The binder in this study covers a patch of loops and a short piece of strand on a DUF1573 domain-containing protein from Bacteroides. The surface mixes prolines and a valine, which offer nonpolar faces, with lysines, whose long carbon stems end in a positive charge.

The target sequence is: MRYFITLMFIIILCGCDNSQMASSSSTPLKSNMNEEEPVFSFSNEVIDLGTIDKKKNEFVTTSFQFANMGTKPLVIKKVDVSCGCVKVDYAKSPIVKGQKSEIKVTLDVRKLNGYFHKKIYIISNVEDDTEELLIKGTIIENL

The starting binder, a nanobody, is: EVQLVESGGGLVQAGGSLRLSCVASGINSNLGFMAWYRQPPGNERDWVATIIGDVLKYADSVKGRFTVSRDNAKNTLYLQMNSLEPEDTATYYCWDLRKGIWGQGTLVTVSS

Predicted complex (target, then binder):
Amino acid sequence: MRYFITLMFIIILCGCDNSQMASSSSTPLKSNMNEEEPVFSFSNEVIDLGTIDKKKNEFVTTSFQFANMGTKPLVIKKVDVSCGCVKVDYAKSPIVKGQKSEIKVTLDVRKLNGYFHKKIYIISNVEDDTEELLIKGTIIENL
Amino acid sequence: EVQLVESGGGLVQAGGSLRLSCVASGINSNLGFMAWYRQPPGNERDWVATIIGDVLKYADSVKGRFTVSRDNAKNTLYLQMNSLEPEDTATYYCWDLRKGIWGQGTLVTVSS
């Protein structure tokens, strides 16, 4: 009997700490979640392709992995690229709650030289938000 | 509360055409973010088409054969289905993606 009361007291203290954490320290992550909206959750929004030898590679393919961590379906309306050297492929169907997807990117390096920095803009049904992705790297021609 | 009622399904021979209707009713009904899905017998529900604002998206399997349109005055979403194939046999559903509401479905059977 005495031991159970002590355990309940410890549990109550842990609950209070969780309350304080939720109200002060953990709110930034929760404040960015909207239970009634789609939400992009990218693993990485910047991909560094490193050094690419265009004598060995005419095209480089990579992908940005994400999930819809919101509660409503996410639809990508279009993807705008900063360069005709960038082609993208993406799911045309609605991406439901918790579903994983990707932005597949093919970079044509044949007309690139040196350092490159290419932005990709995703237009979607996420209100007042345009998701920006970045691919970067350095093109060399003789090694 | 928004309700969706599909109609226009039926039996059609391969190569034929059919137009499905999805009538939305209720307070604040809006056709701004709608989709068509289909469920073949014994299979999972597959995406067919989405309309969001003026943007139209189609599954590769129906592109060029199916067309989504809407009539806001009648609060009705349409799916025009041409050049039907036996693989198009399914129960067709409309979905209000903003409100998360599905219709009850309408059966389309395409015979060879």

Residues are numbered sequentially along each chain, not by an antibody scheme. All structures and binding effects here are computed, not measured.

At the start, the nanobody's Phe33 in CDR1 rests against target Val75 and Asn125, while framework Trp47 covers target Lys92, Ser93 and Pro94. In CDR2, Ile52 meets target Lys77 and Asn125, and Lys57 lies along Lys77 and hydrogen bonds to its backbone. In CDR3, Trp95 and Leu97 touch target Pro73, with Leu97 also reaching Pro94. Every edit is to the nanobody, and each mutant is built on and compared with the working design, the best so far.

The first mutant changes lysine 57 to glutamine and tryptophan 95 to leucine, and is expected to be a weaker binder. Gln57 trades the contacts with target Lys77 for a backbone hydrogen bond to Ile76, and the smaller Leu95 no longer reaches Pro73. The pose shifts, taking Phe33 off Val75 and Ile52 off Lys77. Either edit could be responsible.

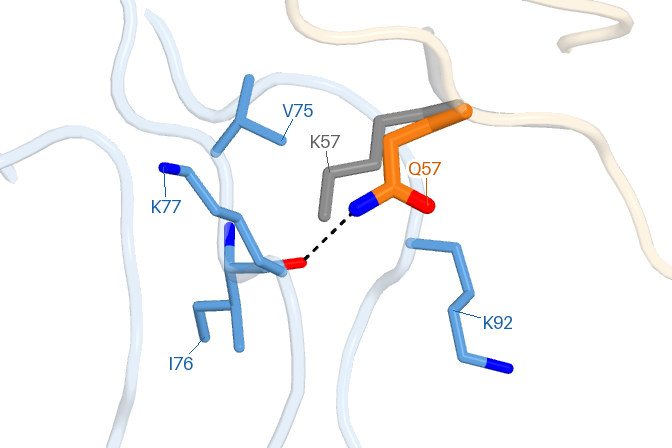
Lysine 57 to glutamine near target Ile76 and Lys77, with the old binder laid onto the new pose, the old side chain gray, the new one orange and target residues blue. The close-ups each come from a single predicted structure, whose polar contacts are dashed; the discussion ignores those that don't recur across predictions.

Changing leucine 31 to valine in CDR1 also gives a weaker predicted binder. Neither side chain holds a steady contact with the target. Nanobody Thr50 takes over from Phe33 on target Val75, so the effect may be indirect, through the shape of the loop.

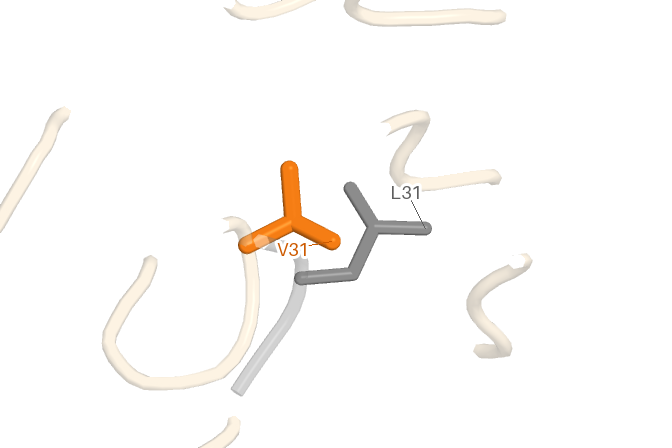
Leucine 31 to valine, with no target residue close enough to be drawn.

With isoleucine 52 to phenylalanine and valine 55 to glycine, the mutant is expected to bind far more weakly. It has no reliable pose, so its contacts cannot be read. A ring may crowd the space Ile52 fills by target Lys77 and Asn125, or glycine may loosen CDR2 where Val55 grazed Lys77.

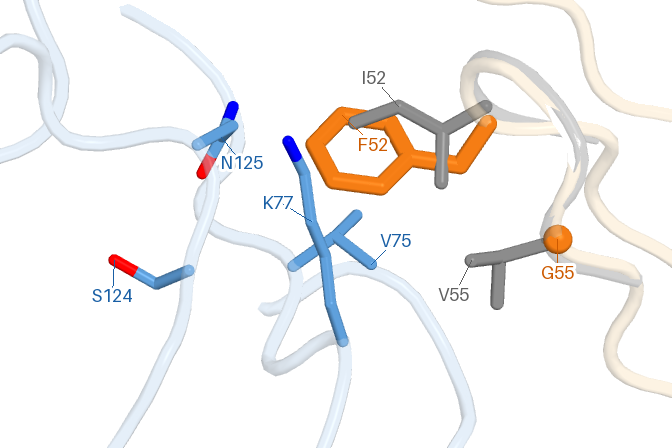
Isoleucine 52 to phenylalanine and valine 55 to glycine, laid onto the earlier pose near target Val75, Lys77 and Asn125.

Next come asparagine 28 to glycine and arginine 98 to aspartate, which together are expected to make a stronger binder. Arg98 in CDR3 only brushed target Lys72, a like charge, whereas Asp98 forms a salt bridge with it. Phe33 also gains Pro73. Position 28 stays clear of the target, so the charge reversal is the likelier cause, though it is not tested alone. Both edits enter the working design.

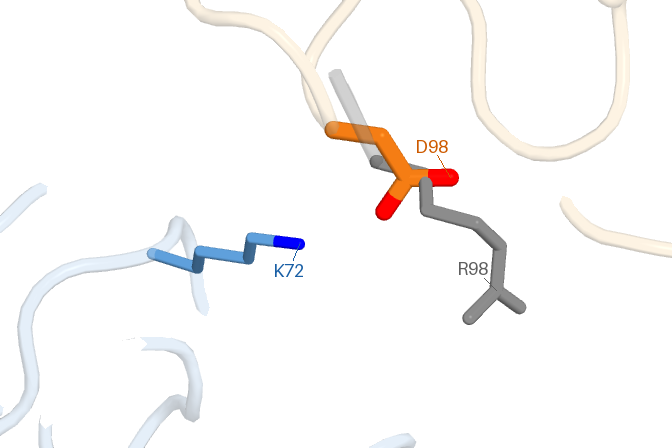
Arginine 98 to aspartate beside target Lys72.

Phenylalanine 33 to tryptophan, paired with leucine 97 to isoleucine, yields a much weaker predicted binder. No dependable pose emerges. The original residues share target Pro73, with Phe33 extending to Val75 and Leu97 to Pro94. A larger ring or a branch nearer the backbone could spoil that fit.

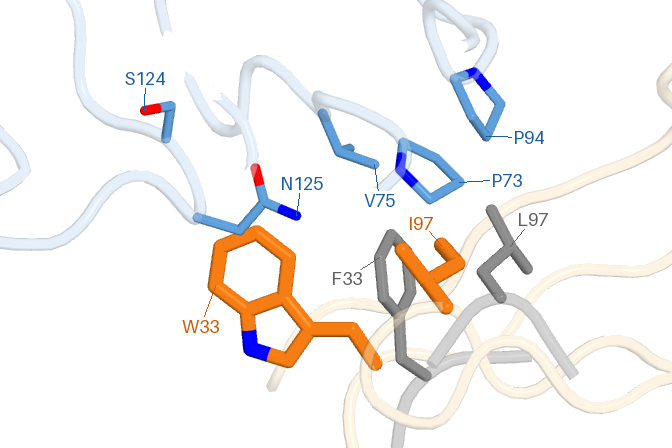
Leucine 97 to isoleucine and phenylalanine 33 to tryptophan, near target Pro73, Val75 and Pro94.

The mutant carrying tyrosine 58 to phenylalanine and leucine 97 to tyrosine is likewise expected to be a far weaker binder. Its placement is uncertain. Tyr58 in CDR2 had no lasting target contact, which casts suspicion on the bulky replacement at target Pro73 and Pro94, although the lost hydroxyl at 58 could matter within the nanobody.

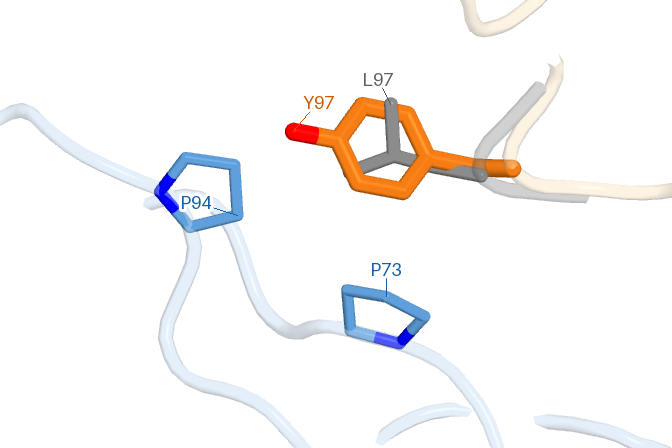
Leucine 97 to tyrosine near target Pro73 and Pro94.

Turning glycine 100 to glutamate in CDR3 is expected to weaken binding. Glycine made no steady contact, while glutamate reaches target Pro73. Trp95 gains Pro94, but Phe33 loses Pro73. A charged group beside a nonpolar ring may pay for shedding water without finding a partner.

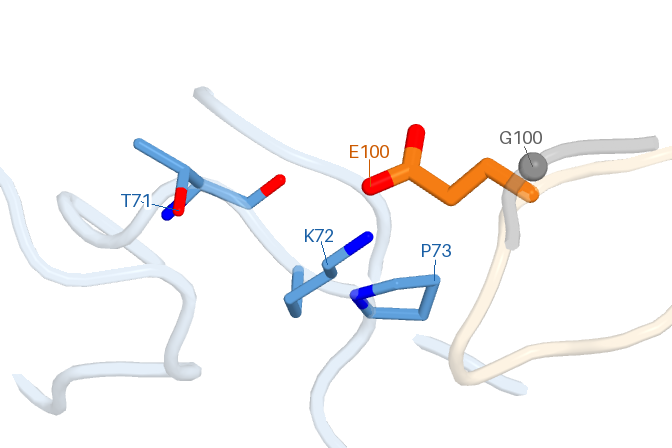
Glycine 100 to glutamate near target Thr71, Lys72 and Pro73.

For valine 55 to phenylalanine, predicted binding is about unchanged. The ring lies against target Lys77, as valine did. However, Ile52 and Lys57 both let go of Lys77, and Lys57 moves to Lys92, so gains and losses may cancel. The working design keeps valine.

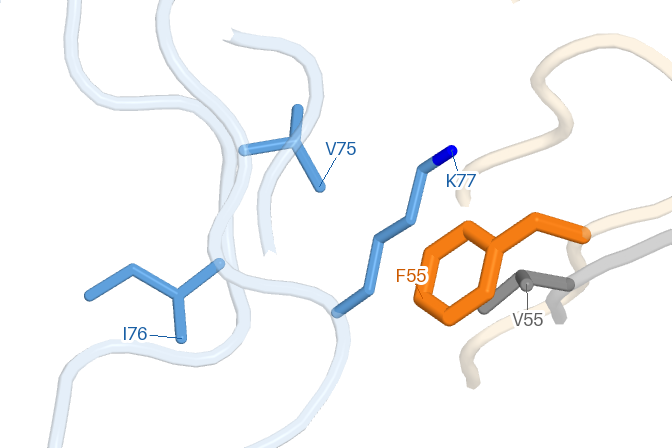
Valine 55 to phenylalanine near target Val75, Ile76 and Lys77.

Combining phenylalanine 33 to tyrosine with leucine 97 to valine is expected to give a far weaker binder. The complex finds no trustworthy pose. Tyrosine adds a hydroxyl near target Pro73 and Val75, and valine may be too short to span Pro73 and Pro94. Even conservative edits can be costly here, though their shares are unknown.

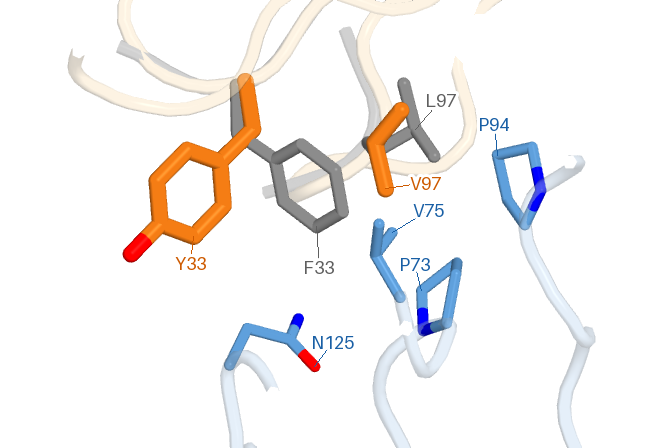
Leucine 97 to valine and phenylalanine 33 to tyrosine, near target Pro73, Val75 and Pro94.

Lysine 57 to asparagine together with glycine 100 to leucine makes a stronger predicted binder. Asn57 leaves target Lys77 and hydrogen bonds to the backbone of Lys92, and the edit removes a positive charge near both lysines. Leu100 settles on Pro73, plausibly a better match for that ring than glutamate was. Thr50 gains Val75 as Phe33 loses Pro73. Neither edit is isolated, and both are carried forward.

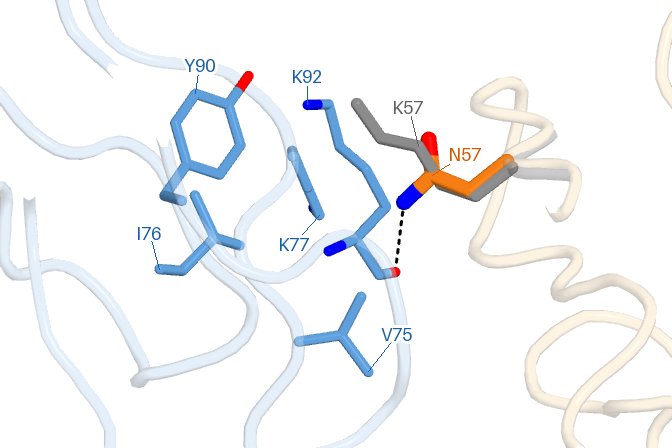
Lysine 57 to asparagine near target Lys77, Tyr90 and Lys92.

Shortening isoleucine 52 to valine leaves an expected binder of similar strength. Valine keeps target Val75 and Lys77 and gives up Asn125, suggesting that this last contact contributes little. Isoleucine stays.

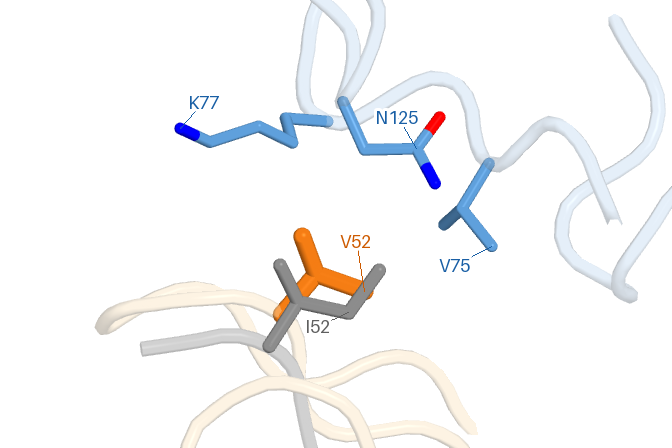
Isoleucine 52 to valine near target Val75, Lys77 and Asn125.

When isoleucine 52 to glutamate is joined by leucine 100 to histidine, the mutant is expected to be much weaker. It cannot be placed with confidence. Both edits put polar groups where hydrocarbon met the target, at Val75 and Pro73 respectively. Nearby Lys77 is evidently not enough to rescue the pair by attracting glutamate.

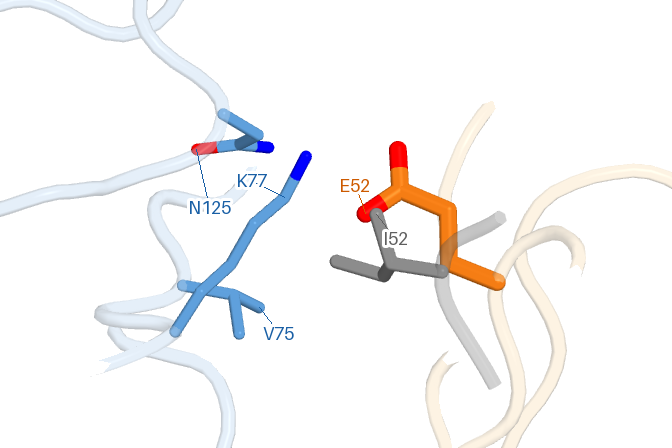
Isoleucine 52 to glutamate near target Val75, Lys77 and Asn125.

Threonine 50 to tyrosine with isoleucine 52 to alanine produces a weaker predicted binder. In CDR2, Tyr50 keeps target Val75 and adds Pro94, but Ala52 falls short of the target. The Asn57 hydrogen bond and Asp98 salt bridge disappear, and nanobody Lys63 approaches the like charge of target Lys92. The added ring apparently does not compensate for these changes.

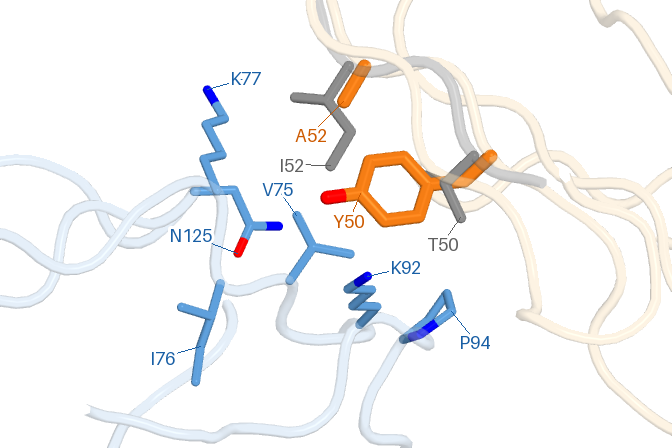
Threonine 50 to tyrosine and isoleucine 52 to alanine, near target Val75, Lys77 and Pro94.

On its own, threonine 50 to aspartate is expected to give a far weaker binder. Threonine sat against target Val75, and with aspartate there is no credible pose. Burying a carboxylate on a nonpolar surface is a likely cause, showing that acidic residues do not suit every part of a lysine-rich patch.

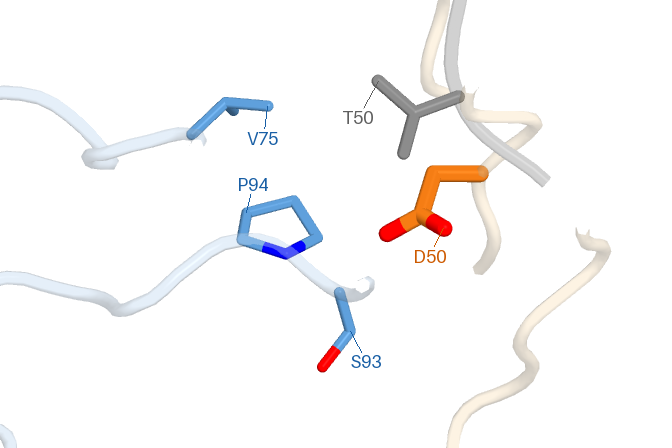
Threonine 50 to aspartate near target Val75, Ser93 and Pro94.

Leucine 97 to tyrosine, now as a single edit, is predicted to bind more weakly. Tyr97 lies against target Lys72 and Pro73 and hydrogen bonds to both and to Asn125, while Leu100 gains Lys72. Yet position 97 gives up Pro94, Thr50 loses Val75, Trp95 loses Val96, and the Asp98 salt bridge breaks. The new hydrogen bonds seem not to repay the disturbance.

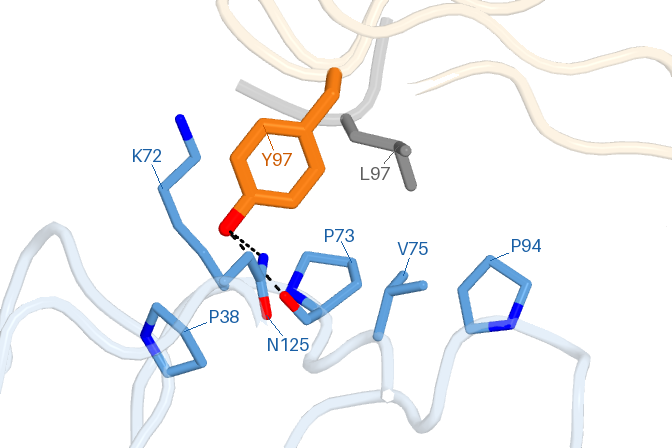
Leucine 97 to tyrosine near target Lys72, Pro73, Pro94 and Asn125.

Valine 55 to phenylalanine, made on the current working design, is expected to be a stronger binder. The ring again rests on target Lys77, whose carbon stem and charge can both suit an aromatic face. Meanwhile Thr50 leaves Val75, Ile52 leaves Lys77 and Asn57 loses its hydrogen bond, so the contacts do not clearly explain the gain. The edit was neutral before Asn57 and Leu100 arrived, perhaps because it then cost Lys57 its hold on Lys77. This time it is kept.

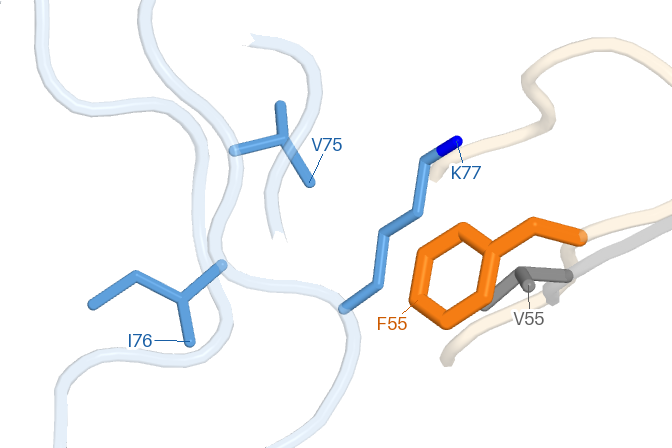
Valine 55 to phenylalanine near target Val75, Ile76 and Lys77.

That mutant is the best overall and is expected to be a far stronger binder than the start. It carries Gly28, Phe55, Asn57, Asp98 and Leu100. In its confidently predicted interface, Asp98 meets target Lys72 through a backbone hydrogen bond, so the earlier salt bridge may not be a fixed feature.

The final sequence is: EVQLVESGGGLVQAGGSLRLSCVASGIGSNLGFMAWYRQPPGNERDWVATIIGDFLNYADSVKGRFTVSRDNAKNTLYLQMNSLEPEDTATYYCWDLDKLIWGQGTLVTVSS

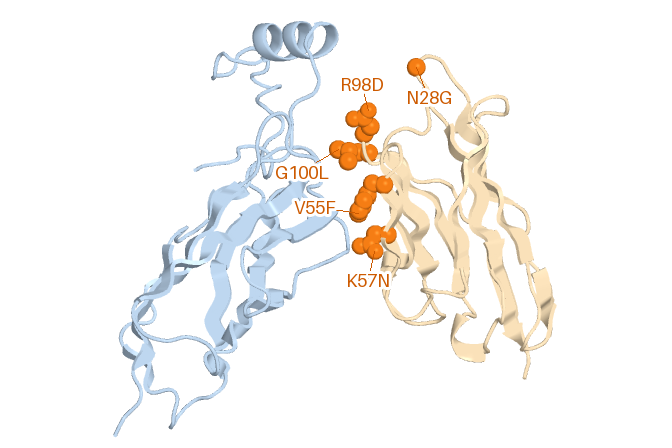
The whole final complex, with the target pale blue, the binder pale orange and side chains that differ from the start as orange spheres.

Against this target, the predictions favor nonpolar side chains that fit the prolines and valines closely. Nanobody Trp95, Leu97 and Leu100 gather on target Pro73, with Trp95 extending to Val96 and Leu97 to Pro94, while Trp47 covers Lys92 through Pro94. Target Val75 is served by Phe33 and a branched hydrocarbon at 52, either isoleucine or valine. Near the target's lysines, the favored design has aspartate at 98, neutral asparagine at 57 and, in that setting, phenylalanine at 55.

The predictions disfavor negative charge at 50 or 100, trimming Leu31 to valine and putting tyrosine at 97. Every mutant that replaces Leu97 fares worse, as do those that alter Phe33 or Trp95 or move beyond isoleucine and valine at 52, although most of this evidence comes from paired edits. An added contact is no guarantee of stronger predicted binding, and a neutral edit can be worth retrying once its neighbours have changed.